A minibinder on the surface of an AbiEii/AbiGii family toxin

The surface covered by the binder combines a loop near the target's amino terminus with the faces of several helices, where aromatic and aliphatic side chains lie among charged ones. It belongs to a nucleotidyl transferase of the AbiEii/AbiGii toxin family from Schleiferilactobacillus harbinensis. The binder is a 66-residue minibinder that meets it with four strands and their loops. All structures and outcomes here are computed predictions, and binding has not been measured.

Target sequence: MQFRTFPQEQIIADKAVTLLQREEANTRAKDSYDLYALTTMEQKDWDWPSLRTAFAKTARKKGLPLPTLTELSDVLVRLKNSNALQSNWVRYQKEHEFARGIDYETVMGTIGDLLQRLINIGN

Starting binder: ESWDRELVDYDEFSESEQELIFENLGVTSNDLDVDVGRAVSESGRIALFTWSLIDGVSTFRSFEVQ

Structure prediction before any mutation:
Amino acid sequence: MQFRTFPQEQIIADKAVTLLQREEANTRAKDSYDLYALTTMEQKDWDWPSLRTAFAKTARKKGLPLPTLTELSDVLVRLKNSNALQSNWVRYQKEHEFARGIDYETVMGTIGDLLQRLINIGN
Amino acid sequence: ESWDRELVDYDEFSESEQELIFENLGVTSNDLDVDVGRAVSESGRIALFTWSLIDGVSTFRSFEVQ
């Protein structure tokens, strides 16, 4: 195993921005898995100010306007209700045994909590 | 030295860059669990990299473009 110089905070930031840019039409199951795994399997006390800084910087660089909490809520409802994304997740689980114990509702719940915390001012 | 790293969709790389990624890092567009990217240093040095998370194991590999 080789873990080098790509900080996990920047990986989380890149993946979170990508998910918000692609939404239900183009979000990939691997990106959903990566966000879930990075934020749950580490069991770490993340430095949330650093994560929010990386997220905001990445969003600015990629031209993503930061959503309001209402806009985020609307995106999350669409992601949770997307039959296409649910089917893609089931297919991803069939192809990747390490994902088979994690249902779609759990993944999207974790991602929703992450994103709310990334855009919530004062936290 | 500080590096600015970003993930890049594989198809946005030129054919030359894709060949360098394959030759040095062993990754093609068929590697569905592997992300690719570019890093640029403050002095203008360029590196290409791969990142993956497979079964809880994070792997980062890179090489500098000459």

At the outset, binder L7, F49, W51 and F60 gather around target F6, and binder L53 rests against target Y33, D34 and L38. Binder D4, E6, D9 and D35 form salt bridges with the target's lysines and arginines. Each round applies script-chosen substitutions to the baseline, the best binder design so far.

Round 1 makes R5Y in strand 1 and I54E in strand 3, and the result is a better predicted binder. The tyrosine gives up arginine's hydrogen bond to the backbone of target T5 and lies against target F6 and P7, both natural partners for an aromatic ring. Binder position 54 stays on target F98. The two effects cannot be separated, and both substitutions enter the baseline.

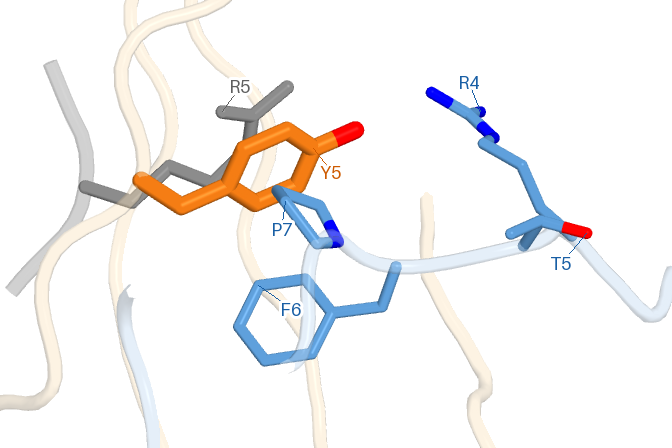
R5Y beside target R4, T5, F6 and P7, with the old side chain gray, the new one orange and target residues blue. Each close-up shows one of several predicted models, with close polar atoms joined by dashes; the description keeps to bonds found in a majority of the models.

Round 2 pairs L32T in a loop with F49Q in strand 3, and predicted binding is weaker. Binder position 32 loses its backbone hydrogen bond to target R28. The glutamine still reaches target F6, but a polar amide probably suits that ring less well than phenylalanine does. The baseline stands.

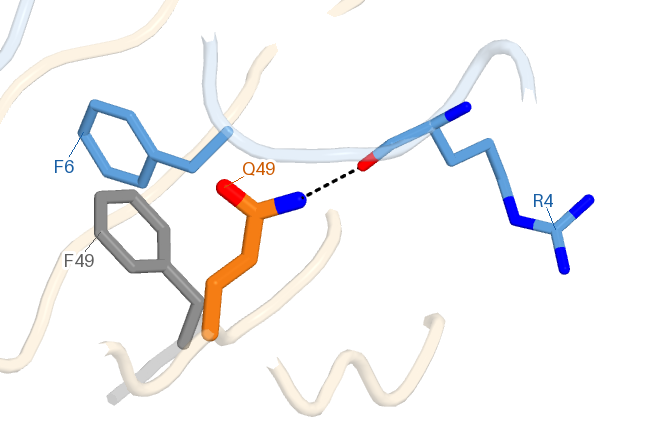
F49Q beside target R4 and F6.

In round 3, the neighboring loop substitutions L32F and D33T bring a predicted loss and are dropped. Hydrogen bonds to target R28 and H96 disappear, and the new residues only graze the surface, which may leave the loop less well anchored.

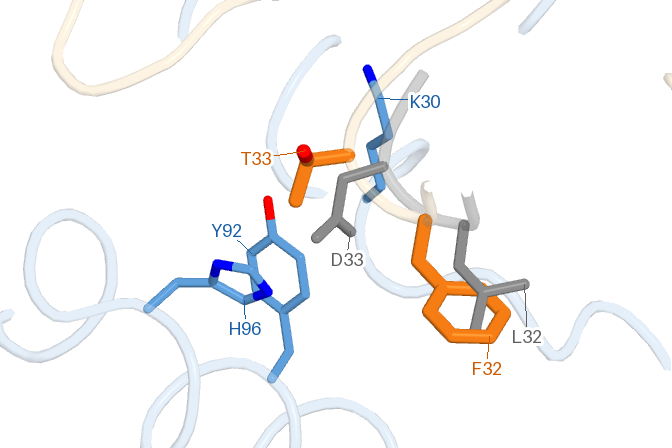
D33T and L32F with target K30, Y92 and H96.

Round 4 tries Y5F and L32W, leaving predicted binding about the same. The phenylalanine keeps target P7 and exchanges target F6 for F3 and Q10. The hydrogen bonds to target R28 and H96 vanish again, so their loss alone may not explain round 3. Neither substitution is kept.

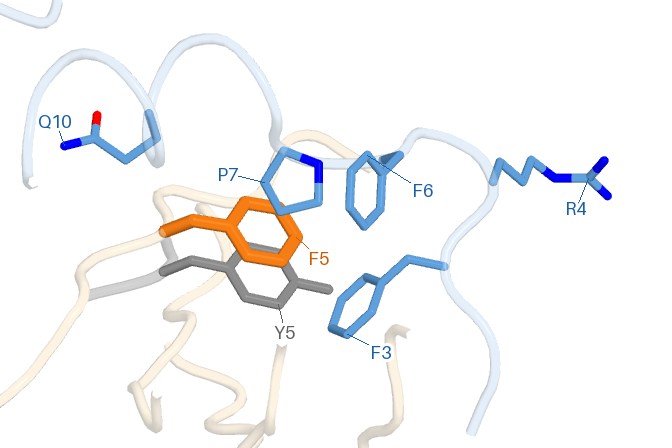
Y5F among target F3, R4, F6, P7 and Q10.

Round 5 combines L32D, D35N in strand 2 and W51M in strand 3, giving a far poorer predicted binder. Binder D35 bridges to target K15, R28 and K30, whereas neutral asparagine offers only hydrogen bonds to target K15 and D34. The tryptophan spans target F6, I11, D34 and L38, of which methionine retains just I11. Lost charge pairing and lost coverage are both plausible causes, and the baseline holds.

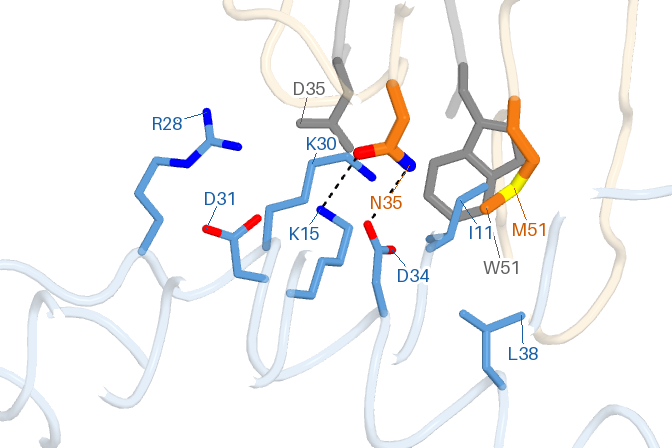
D35N and W51M with target I11, K15, R28, K30, D34 and L38.

Round 6 makes W51I with F60Q in strand 4, and the predicted effect is strongly negative. Like methionine, isoleucine reaches only target I11. The glutamine stays on target F6 and adds a hydrogen bond to its backbone, so the missing indole ring is the likelier cause. The pair is discarded.

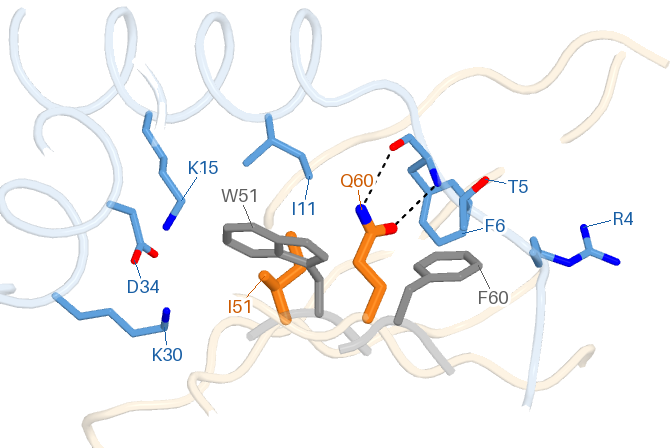
W51I and F60Q with target T5, F6, I11, K15 and D34.

Round 7 introduces Y5W, L32I and, in strand 4, S62N, with no clear predicted change. Tryptophan lies on target P7 and Q10, while the other two new residues make only glancing contact. With round 4, this suggests that binder position 5 accepts various aromatic rings. The baseline is unchanged.

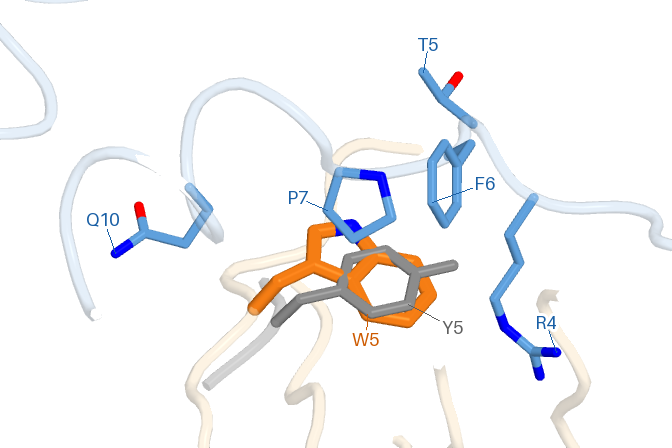
Y5W near target F6, P7 and Q10.

Round 8 brings together E6P in strand 1, D35S, and L53Y in strand 3, for a large predicted loss. Serine reduces the salt bridges of binder D35 to a hydrogen bond with target K15. Tyrosine leaves the leucine's site on target Y33, D34 and L38 for target A37 and M41. Binder position 6 makes little contact before or after, although proline could distort its strand. None is retained.

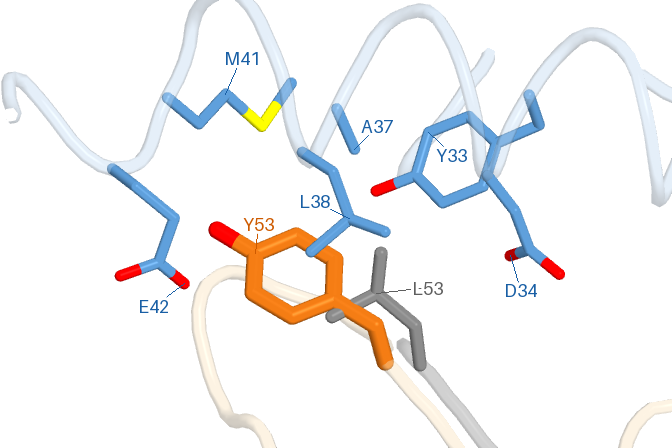
L53Y with target Y33, D34, A37, L38 and M41.

With E6V, L53R and F60Y in round 9, predicted binding is much weaker, and the baseline stays. The arginine touches target A37 and gains a salt bridge to target E42, but it too abandons the leucine's site. As in round 8, binder G56 loses its backbone hydrogen bond to target Y33. The valine hardly meets the target and the tyrosine remains on target F6, so the contacts point tentatively to binder position 53.

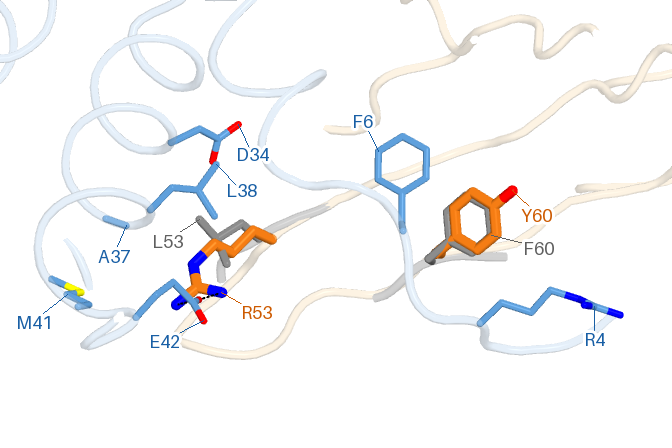
L53R and F60Y with target R4, F6, A37, L38 and E42.

Round 10 makes E54N, F60Q and, in strand 4, F63Q, and the predicted effect is positive. Binder Q60 lies against target T5 and F6 and hydrogen bonds to the F6 backbone, something a phenylalanine side chain cannot do. Binder N54 keeps target F98, and position 63 has no lasting contact either way. All three join the baseline. The presence of F60Q here strengthens the inference that W51I drives the loss in round 6.

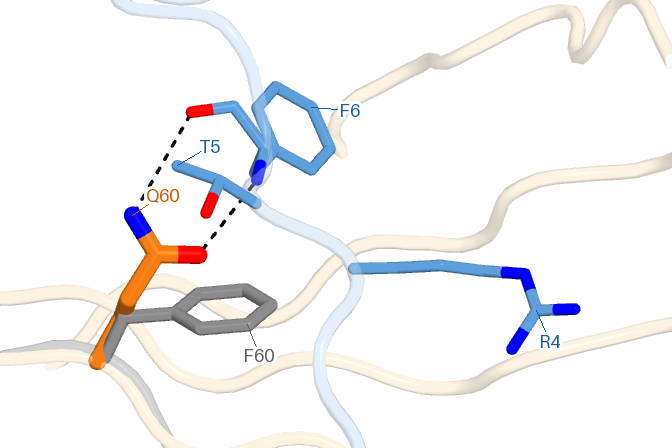
F60Q beside target R4, T5 and F6.

Round 11 tests E19R in the binder's helix, L32P, and S58I in strand 4, and the predicted effect is neutral. Binder position 19 stays out of the interface, and the proline only skims target R28 and K30. Isoleucine makes fuller contact with target Q8 than serine does, without evident benefit. Nothing is carried forward.

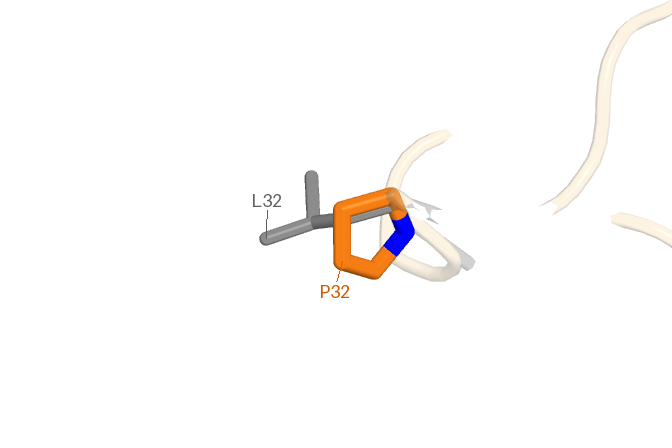
L32P, with no target residue close enough to be drawn.

Round 12 applies N54E and S58I, and predicted binding is essentially level with the baseline, which remains in place. Glutamate and asparagine both rest on target F98. The isoleucine again meets target Q8, while binder Q60 loses its packing against target F6.

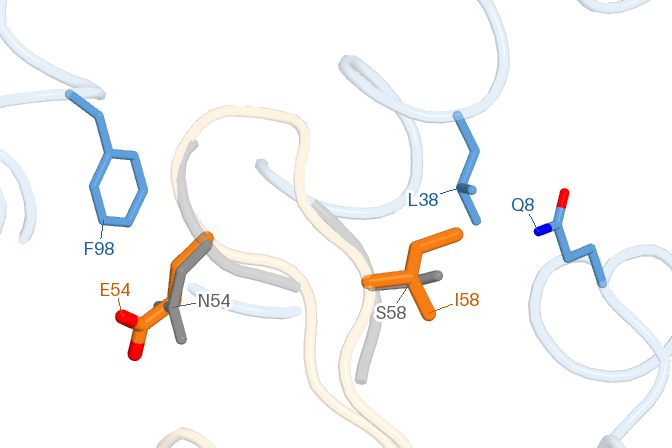
N54E and S58I with target Q8, L38 and F98.

In round 13, G37Y in strand 2 with S62Y and E64S in strand 4 yields a much poorer predicted binder. Where glycine scarcely reaches the target, binder Y37 presses on target F6 and I11, and binder L7 loses target F6, I11 and K15. The added ring appears to crowd out an existing contact. The other two positions remain peripheral, and all three substitutions are dropped.

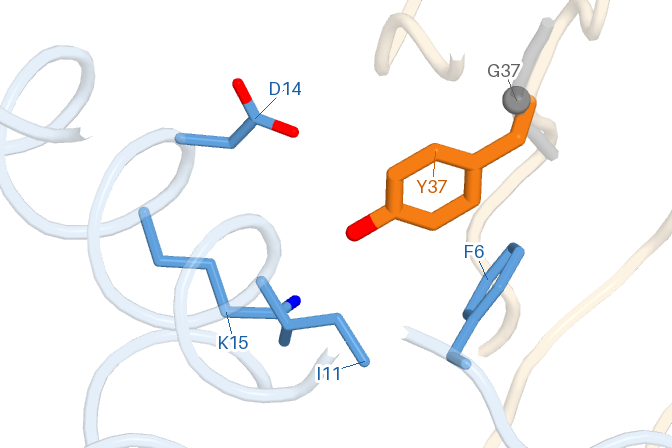
G37Y among target F6, I11, D14 and K15.

Round 14 makes Y5I and D33H, with a negative predicted effect. Isoleucine trades target P7 for I11 and adds a backbone hydrogen bond to target Q10. Histidine gives up the aspartate's hydrogen bond to target H96, forms others with target K30 and Y92, and lies against target Y33, H96 and F98. Elsewhere, binder E6 loses its salt bridge to target K61 and binder L7 slips off target F6, which may outweigh the new contacts. The baseline holds.

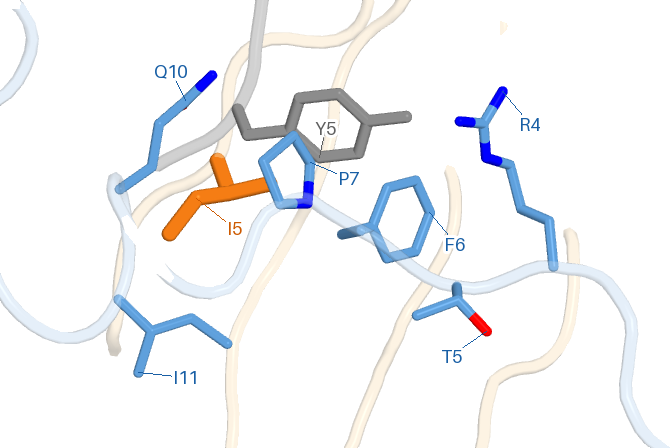
Y5I near target F6, P7, Q10 and I11.

Round 15 tries E6M and E64A, and the predicted loss is large. In the present baseline, binder E6 pairs with target K61 and binder E64 brushes target R4. The variant cannot be placed reliably on the target, so its contacts are unknown. Removing acidic groups near basic ones is a possible cause, and the pair is set aside.

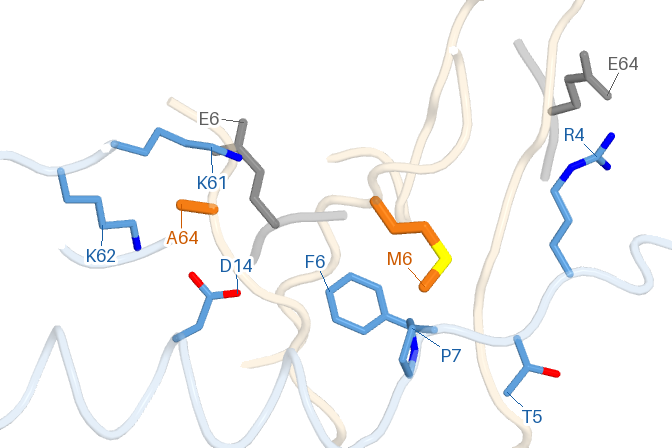
E6M and E64A laid onto the earlier design's pose, with target R4, D14, K61 and K62.

Round 16 pairs Y5K with S58Y, and predicted binding is far weaker. Lysine keeps target F6 and P7, loses target Q10, and hydrogen bonds to the backbone of target Q2 and T5. Binder Y58, like the serine, only grazes target Q8, and binder W51 loses target D34. A flexible, charged chain may be a poor replacement for the ring at binder position 5, though its effect is not isolated. Neither is kept.

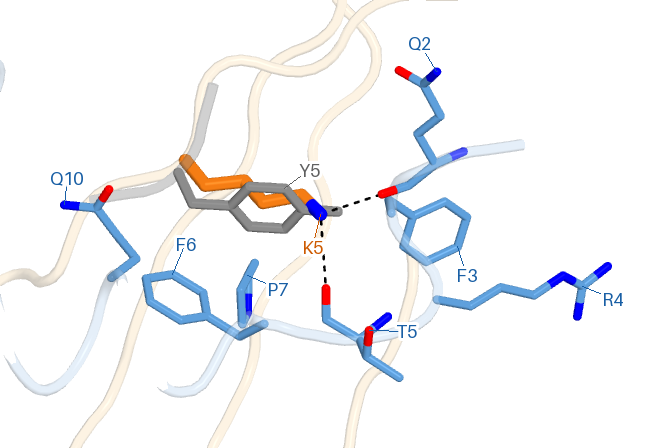
Y5K with target Q2, T5, F6, P7 and Q10.

Round 17 combines T50S in strand 3 with N54E and S58I, for a predicted gain, and all three enter the baseline. Binder E54 stays on target F98, and binder I58 lightly touches target Q8 and L38. Only T50S distinguishes this variant from that of round 12, so it appears to make the difference, at least in this combination. The contacts do not explain why, since neither threonine nor serine steadily touches the target.

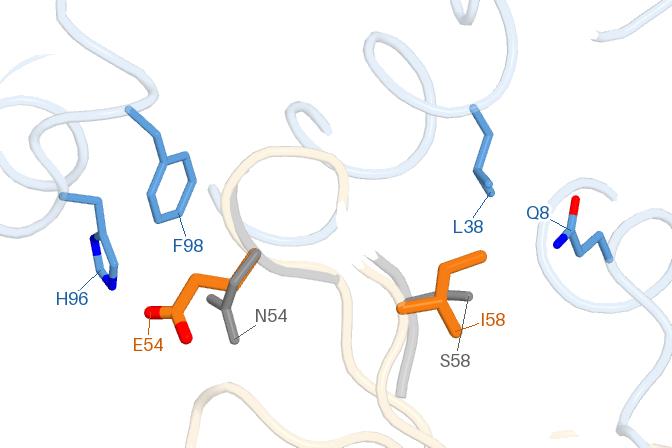
N54E and S58I with target Q8, L38, H96 and F98.

The design from round 17 is the best overall and a far better predicted binder than the starting one. It carries R5Y, T50S, I54E, S58I, F60Q and F63Q.

Final binder: ESWDYELVDYDEFSESEQELIFENLGVTSNDLDVDVGRAVSESGRIALFSWSLEDGVITQRSQEVQ

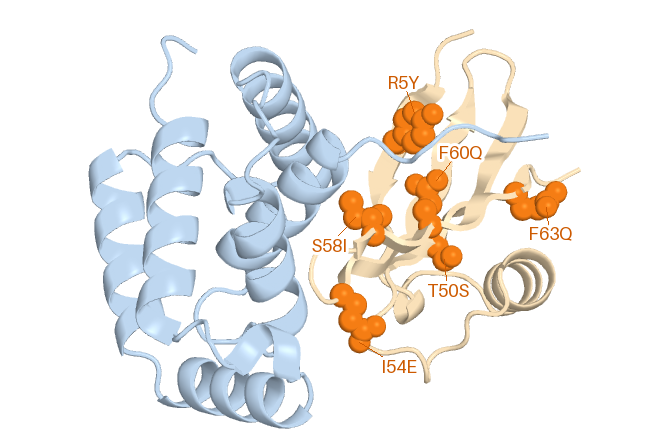
The final complex, with the target pale blue, the binder pale orange and side chains that differ from the start as orange spheres.

Against this target, the predictions favor a hydrophobic center on the binder: tryptophan at 51 over target I11, D34 and L38, leucine at 53 against target Y33, D34 and L38, and L7 and F49 on target F6, with glycine at 37 leaving room. Along the target's amino-terminal loop they favor an aromatic ring at binder position 5 and accommodate a glutamine at 60 that bonds to the backbone.

Around this center, the favored designs keep acidic side chains. Binder D35 pairs with target K15 and K30, binder D4 and E6 with target K61, and binder D9 with target R22, while binder D33 hydrogen bonds to target H96. Binder positions 32 and 54 appear more permissive. The changes to avoid in the binder are a smaller residue at 51, tyrosine or arginine at 53, bulk at 37, glutamine at 49, a nonaromatic residue at 5, and removal of the acid at 6, 33 or 35. Each of these cautions is an inference from substitutions made in combination.